Client: Here is the target, a cupin domain-containing protein from Bacteroidota, or possibly one domain of it: MQEITFPAGQTAPKHLHPCPVVGYIKSGSVLFQIEGQEAVILNEGDSFYEPRNTNILHFDNASKDQPMAFIAFYLKEDKEANVQII

And here is the starting nanobody: QVQLQESGGGLVQPGGSLRLSCAASGSISNAAFAGWYRQAPGKQREPVAISLRRIDPVYAEPVKGRFTISRDNAQNKVYLQMNSLKPEDTAVYYCWLVDRYSGEQSWGQGTQVTVSS

A model of the two together, with the target as the first chain:
Amino acid sequence: MQEITFPAGQTAPKHLHPCPVVGYIKSGSVLFQIEGQEAVILNEGDSFYEPRNTNILHFDNASKDQPMAFIAFYLKEDKEANVQII
Amino acid sequence: QVQLQESGGGLVQPGGSLRLSCAASGSISNAAFAGWYRQAPGKQREPVAISLRRIDPVYAEPVKGRFTISRDNAQNKVYLQMNSLKPEDTAVYYCWLVDRYSGEQSWGQGTQVTVSS
């Protein structure tokens, strides 16, 4: 389990996870996009699921003036790494 | 911290079914996650099924289509329906809950599931 805070305006690089990830937005809001799907805004209390080996195009703080915090759980079923930047 | 108590484990033949129950000492309606992990002998504890807020549950690949997680928020219970059981499902099954506000994790004591002919 990881708790992560993005300062205002911070983005994540395009990435994938070799293992599935589940999480939720603890505070603030996130622009979230899985490749092939429409981008959505996740708000406090919303859950997210990043399927195994699926390109994540956006996981970005949606606010230019407020921080965002989220909690992520890496659902390892075997010897997977946590993240791969692409 | 919420107290969790599992029940419903036991010995079953391959192809059989079991329903695990997890009783919580407090409300689960605001839990960020409620779910089930398992630990087979000599292995690390691994996730099995997770109930999430506002999206469909997530399942480990080996149990997809065979196991179903559900909640009863009124009774503060989490269930795992296990169908088409296989010997590789043999493990101690742990109930797991994450509080949405504090991020604290709660674990049950575990219930043994044994699938053997």

Where do they meet?

Consultant: Mostly on the target's strands, around Val22, Tyr24, Asp46 through Tyr49, and Phe73, with Leu75 in a loop. The binder uses all three CDR loops and framework residue Pro47. Numbering is sequential along each chain, with no antibody scheme. Every structure and binding outcome here is a prediction, with no measured affinity behind it.

Client: The starting design is the current lead, then. What about R53S, I55L and W96V? Binder Arg53 makes a backbone hydrogen bond to target Ser47, Ile55 rests on target Ser47 and Phe48, and Trp96 lies against target Phe73.

Consultant: Predicted binding is much weaker, and no reliable pose emerges. Shrinking the tryptophan may uncover target Phe73, but the three edits cannot be judged separately.

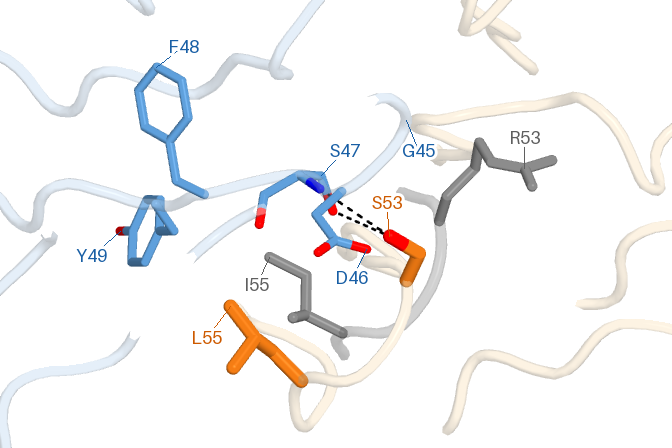
Binder edits I55L and R53S near target Ser47 and Phe48, with old side chains gray, new ones orange and target residues blue. Here and below, any dashes link polar atoms that lie close in one sampled model; the text goes by what most predictions agree on, which may be fewer bonds.

Client: Suppose I55L is paired with R54I? Binder Arg54 forms a salt bridge with target Asp46, beside the isoleucine's contacts with target Ser47 and Phe48.

Consultant: That scores far below the current lead, with its placement uncertain. Isoleucine cannot pair with a negative charge, which is a plausible cost, though leucine's different branching could also matter.

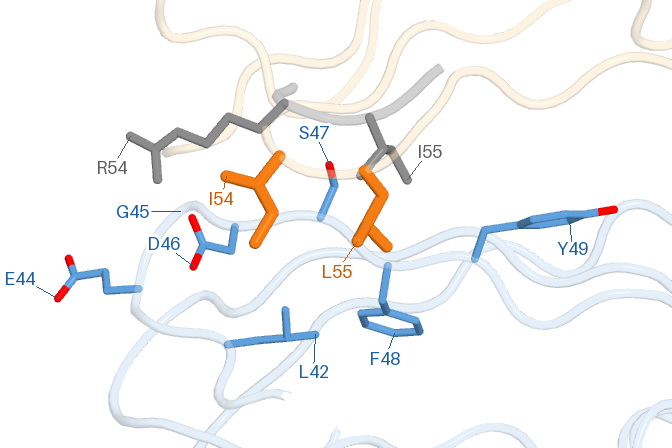
Binder edits I55L and R54I beside target Asp46, Ser47 and Phe48.

Client: What do I50F and V58D do? In CDR2, Ile50 touches target Leu75 and Val58 touches target Tyr49.

Consultant: They are predicted to weaken binding greatly, leaving no trustworthy contacts to read. Aspartate may be costly to pull out of water against an aromatic ring, and phenylalanine may crowd target Leu75.

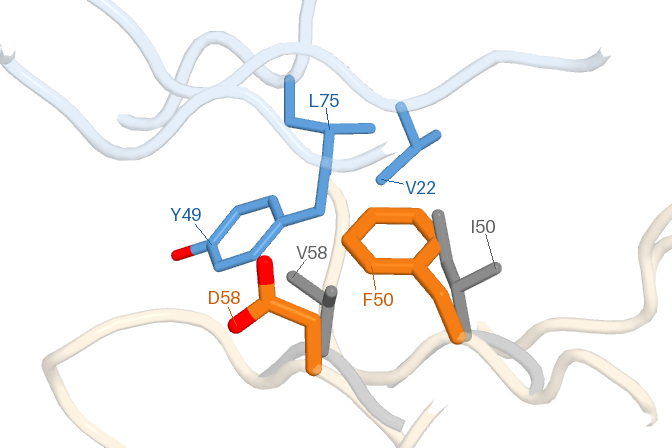
Binder edits I50F and V58D, overlaid on the earlier pose, with target Val22, Tyr49 and Leu75.

Client: And I50W with D99F? Binder Ile50 has that contact with target Leu75, while Asp99 in CDR3 only grazes target Tyr24.

Consultant: This variant scores below the current lead and has no dependable pose. Both edits add bulky rings, so poor fit is possible, but I cannot say at which position.

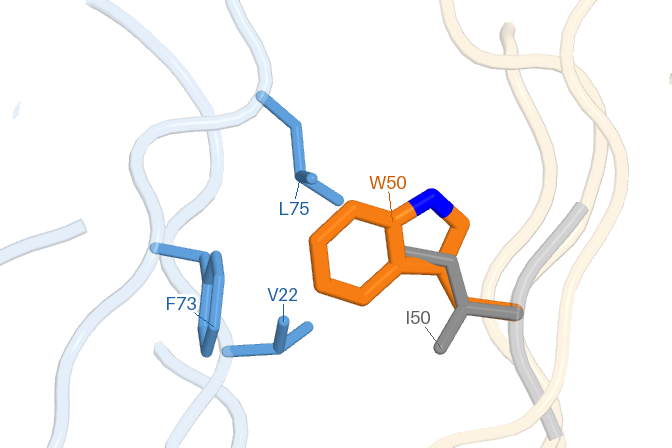
Binder edit I50W among target Val22, Phe73 and Leu75.

Client: How about I50F, L52H and W96N? The original binder residues sit against target Leu75, Val22 and Phe73, respectively.

Consultant: Predicted binding is far weaker, and the arrangement of the complex is unresolved. All three target partners are hydrophobic, so the more polar histidine and asparagine probably suit them poorly.

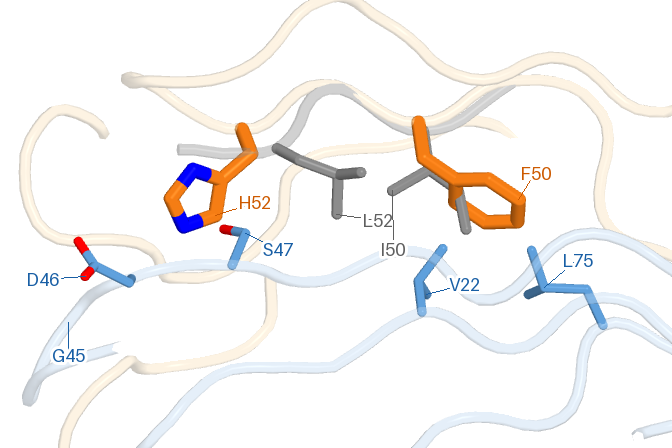
Binder edits L52H and I50F, superimposed on the earlier pose, near target Val22, Ser47 and Leu75.

Client: Consider F33Q, R100I and Q105V. Phe33 in CDR1 covers target Val22, Gly23, Tyr24 and Phe73. In CDR3, Arg100 makes a backbone hydrogen bond to target Tyr24, and Gln105 leans on target Phe73.

Consultant: It scores about level with the current lead, so the edits are not kept. Binder Gln33 touches only target Phe73, and Val105 has no lasting partner. Binder Ile100 keeps the backbone bond and lies against target Tyr24 and Gly45, while binder Asp99 gains a backbone bond to that tyrosine. Gains and losses may cancel.

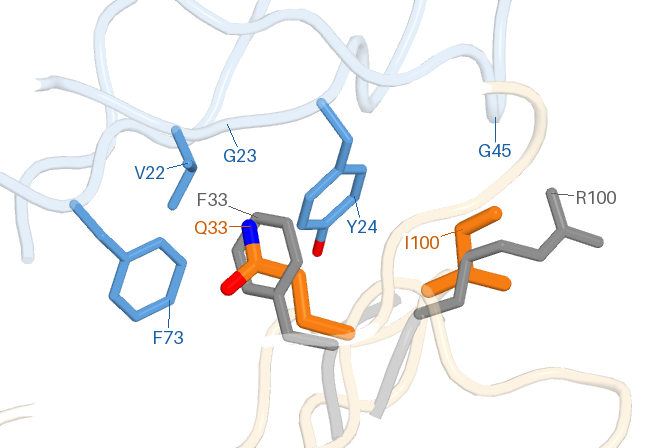
Binder edits F33Q and R100I with target Val22, Tyr24, Gly45 and Phe73.

Client: What about L52F alone, replacing the CDR2 leucine that meets target Val22?

Consultant: That edit is predicted to weaken binding sharply, and the nanobody finds no convincing position. Phenylalanine is still hydrophobic, so the likely problem is the size or shape of its rigid ring.

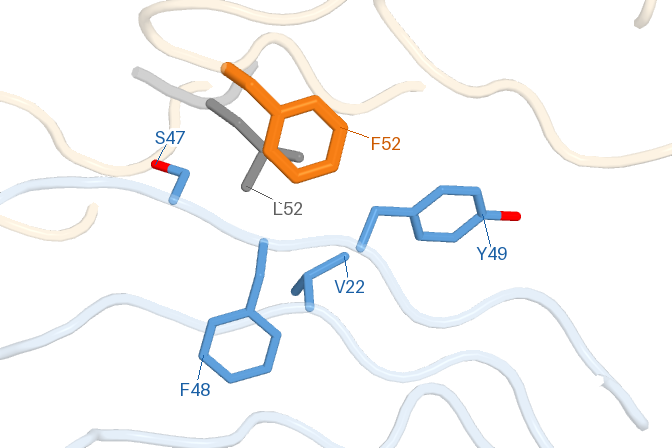
Binder edit L52F near target Val22, Ser47, Phe48 and Tyr49.

Client: Take F33N, V98Y and R100Y. Binder Phe33 spans target Val22 through Tyr24 plus Phe73, Val98 also touches target Phe73, and Arg100 has its backbone bond to target Tyr24.

Consultant: The variant scores far below the current lead, without a reliable pose. Asparagine may leave the hydrophobic patch poorly covered, or the tyrosines may not fit. Nothing here separates those explanations.

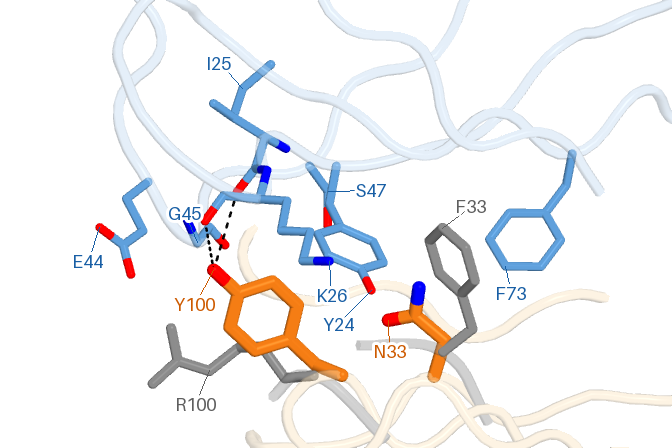
Binder edits R100Y and F33N alongside target Tyr24, Gly45 and Phe73.

Client: And L52N, putting asparagine where the binder's leucine contacts target Val22?

Consultant: Predicted binding is much weaker, with no clear docking arrangement. Asparagine is roughly leucine's shape but polar. Together with L52F, this suggests the position needs both a nonpolar surface and a close fit.

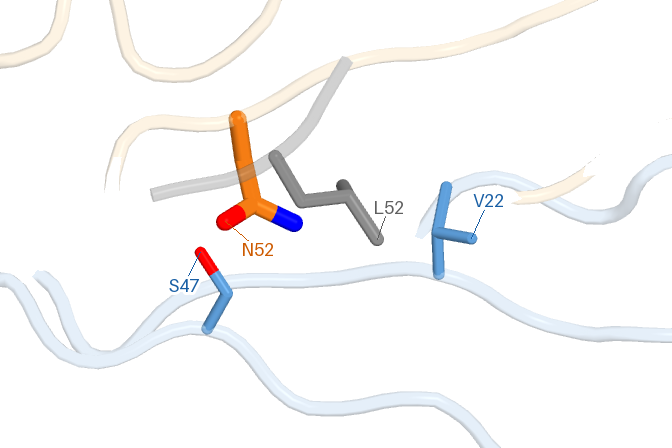
Binder edit L52N, placed on the earlier pose, beside target Val22 and Ser47.

Client: What happens with V58T, at the binder valine resting on target Tyr49?

Consultant: It scores below the current lead, and its contacts are uncertain. Threonine swaps a methyl group for a hydroxyl with little change in size, so this spot probably prefers a nonpolar side chain.

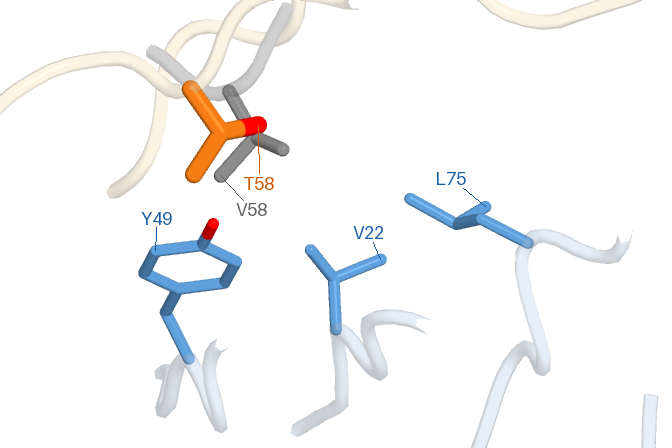
Binder edit V58T with target Val22, Tyr49 and Leu75.

Client: How do D99E and R100V fare? Binder Asp99 hardly reaches target Tyr24, to which binder Arg100 makes its backbone bond.

Consultant: Predicted binding is essentially unchanged, and the current lead stays. Binder Glu99 and Val100 both make backbone bonds to target Tyr24, with the valine also resting against it. Binder Arg53 gains a hydrogen bond to the backbone of target Gly45. The contacts don't explain why these additions bring no benefit.

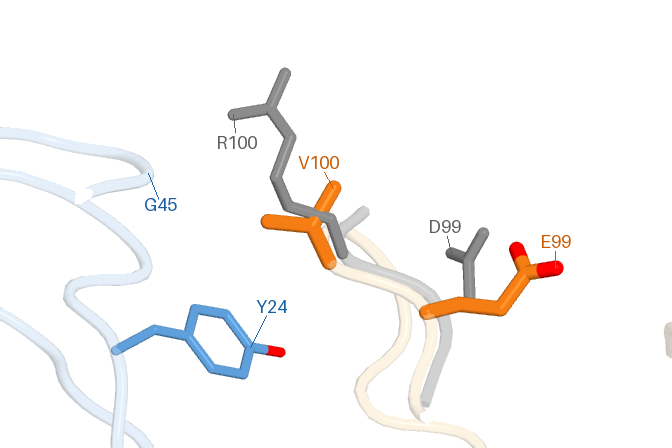
Binder edits R100V and D99E near target Tyr24 and Gly45.

Client: What about I55F with V58M? Binder Ile55 lies on target Ser47 and Phe48, and binder Val58 on target Tyr49.

Consultant: The pair is predicted to weaken binding, and no firm pose results. Both replacements are hydrophobic but larger, so one or both may have an unsuitable shape for this strand.

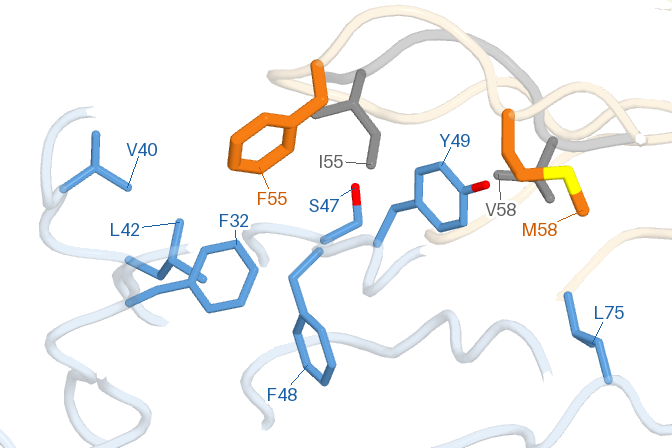
Binder edits I55F and V58M beside target Ser47, Phe48, Tyr49 and Leu75.

Client: And L52M with R53S? Binder Leu52 contacts target Val22, and binder Arg53 has the backbone bond to target Ser47.

Consultant: They score far below the current lead, with no credible placement. Methionine may fit less snugly than leucine. Serine can still form backbone bonds, but it might change how the loop sits, so either edit could be responsible.

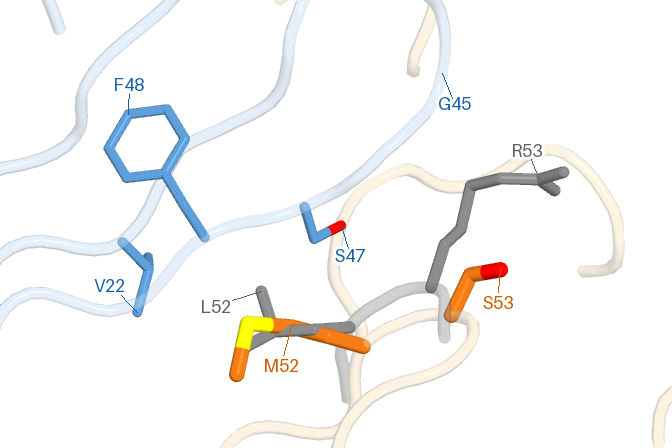
Binder edits L52M and R53S with target Val22, Gly45, Ser47 and Phe48.

Client: What do R100T and G103S do in CDR3? Arg100 makes the backbone bond to target Tyr24, while Gly103 only brushes target Met1, Tyr24 and Ile71.

Consultant: Predicted binding is stronger, and this variant becomes the current lead. Binder Thr100 keeps the backbone bond and settles against target Tyr24. Binder Ser103 touches target Met1 and hydrogen bonds to target Tyr24 and Lys26, and binder Asp99 adds a backbone bond to the tyrosine. Serine's hydroxyl plausibly helps by reaching polar groups that glycine cannot, though neither edit is tested alone.

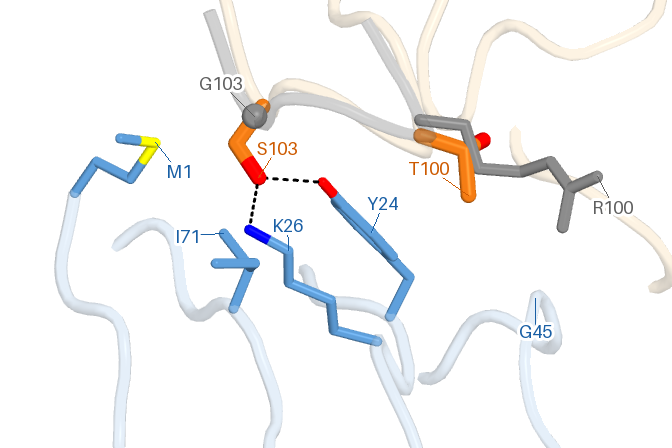
Binder edits G103S and R100T among target Met1, Tyr24, Lys26 and Ile71.

Client: With those carried forward, what about F33L? The binder's ring covers target Val22, Gly23, Tyr24 and Phe73.

Consultant: It scores above the current lead and replaces it. Binder Leu33 reaches the same target residues. Binder Ala32 gains a backbone bond to target Ser47, binder Leu52 now touches that serine, and binder Val98 reaches target Tyr24. Meanwhile, binder Ser103 loses its contact with target Met1 and its bond to Tyr24. A smaller hydrophobic side chain may let the surrounding loops settle closer while still covering the patch.

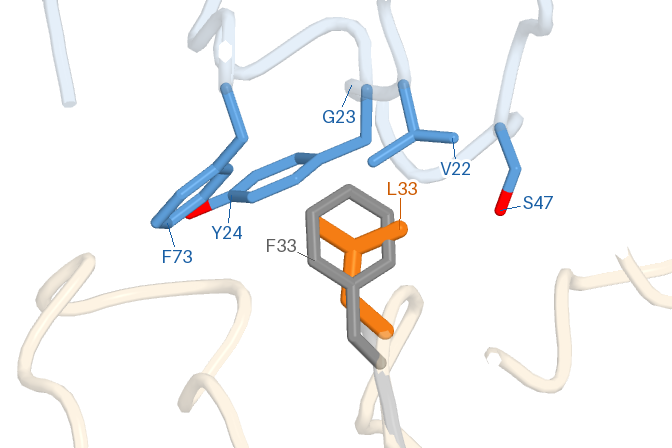
Binder edit F33L with target Val22, Gly23, Tyr24, Ser47 and Phe73.

Client: Now consider R53Y, V58W and T100K. Binder Arg53 rests on target Gly45 and bonds to its backbone, besides making the backbone bond to target Ser47. Binder Val58 touches target Tyr49, and Thr100 both bonds to and leans on target Tyr24.

Consultant: Together they are predicted to strengthen binding, so all three enter the current lead. Binder Trp58 spreads across target Pro20, Val22, Tyr49 and Leu75, while binder Tyr53 and Lys100 keep only the backbone bonds to target Ser47 and Tyr24. Binder Gln105 gains target Met1, but Ala32 loses its bond to target Ser47 and Leu33 loses target Gly23. The broad tryptophan ring may outweigh those losses, though its share is not isolated.

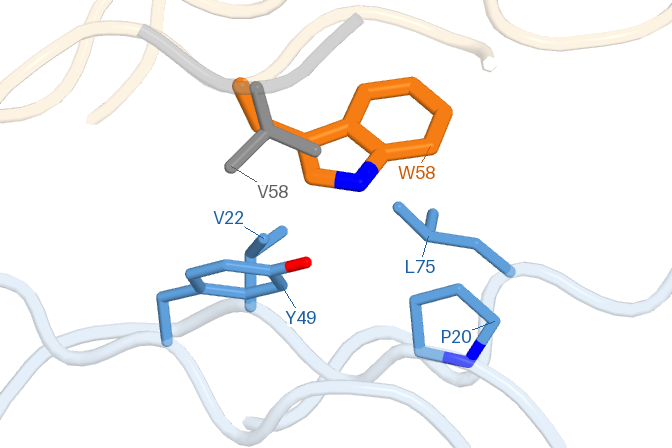
Binder edit V58W beside target Pro20, Val22, Tyr49 and Leu75.

Client: How about I50V and I55V? The first binder isoleucine sits against target Leu75, the second against target Ser47 and Phe48.

Consultant: Predicted binding is far weaker than for the current lead. Binder Val50 only skims target Val22 and Leu75, and Val55 scarcely reaches target Ser47 and Tyr49, although binder Leu33 regains target Gly23. Valine is one carbon smaller, apparently too short for firm contact at one or both positions.

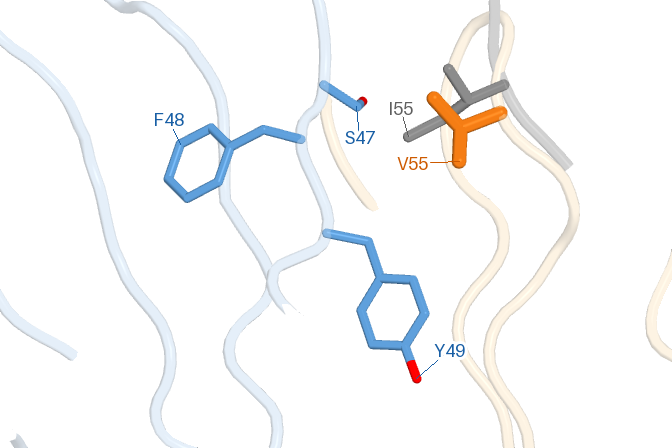
Binder edit I55V near target Ser47, Phe48 and Tyr49.

Client: And W58L, changing the binder tryptophan that spans target Pro20, Val22, Tyr49 and Leu75?

Consultant: That scores below the current lead. Binder Leu58 retains only target Tyr49. As a single edit, it supports the idea that the ring's breadth matters here, beyond simply being hydrophobic.

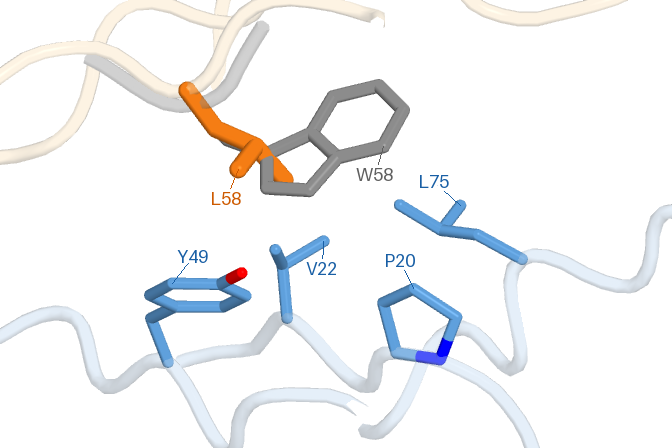
Binder edit W58L with target Pro20, Val22, Tyr49 and Leu75.

Client: What about R54K, at the binder arginine paired with target Asp46?

Consultant: It scores about the same, so the current lead keeps arginine. Binder Lys54 preserves the salt bridge, suggesting that either positively charged side chain can serve.

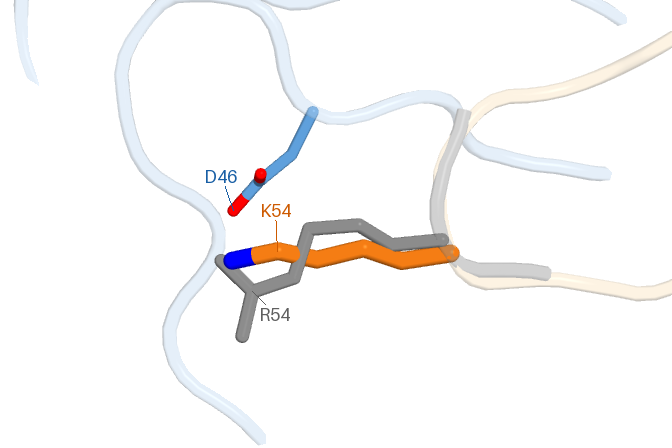
Binder edit R54K beside target Asp46.

Client: Which design comes out best overall?

Consultant: The one carrying F33L, R53Y, V58W, R100K and G103S relative to the start. Its predicted binding is far stronger than the starting nanobody's, and its interface is modelled with confidence.

Its sequence is: QVQLQESGGGLVQPGGSLRLSCAASGSISNAALAGWYRQAPGKQREPVAISLYRIDPWYAEPVKGRFTISRDNAQNKVYLQMNSLKPEDTAVYYCWLVDKYSSEQSWGQGTQVTVSS

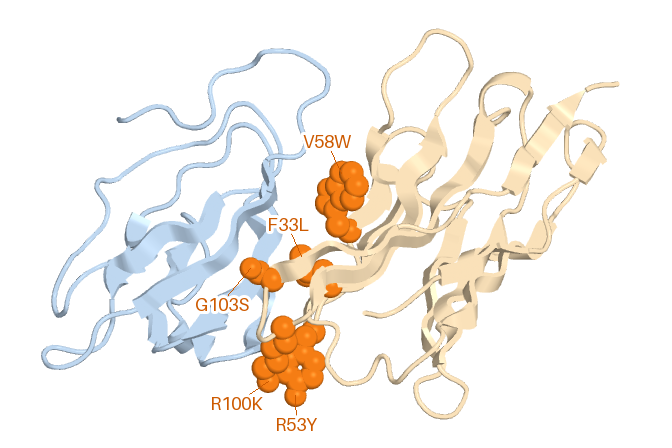
The whole final complex, with the target pale blue, the binder pale orange and side chains that differ from the start as orange spheres.

Client: So what does this target want from a binder?

Consultant: The predictions favor closely fitted hydrophobic cover over target Val22, Tyr24, Tyr49, Phe73 and Leu75. On the binder, single edits support leucine at 33, leucine at 52 and a broad tryptophan at 58. Isoleucines at 50 and 55 look worth keeping, as do Trp96 and Val98 against target Phe73, though that evidence comes from combined edits.

Around that core, they favor a positive charge at binder position 54 facing target Asp46, and backbone hydrogen bonds from binder 53 to target Ser47 and from binder 99 and 100 to target Tyr24. Position 100 keeps its bond with quite different side chains. Serine at binder 103 may help, although it ends up resting on target Ile71 without its earlier hydrogen bonds.

They disfavor a polar residue or an aromatic ring at binder 52, small polar or acidic residues at 58, and shortening both 50 and 55 to valine.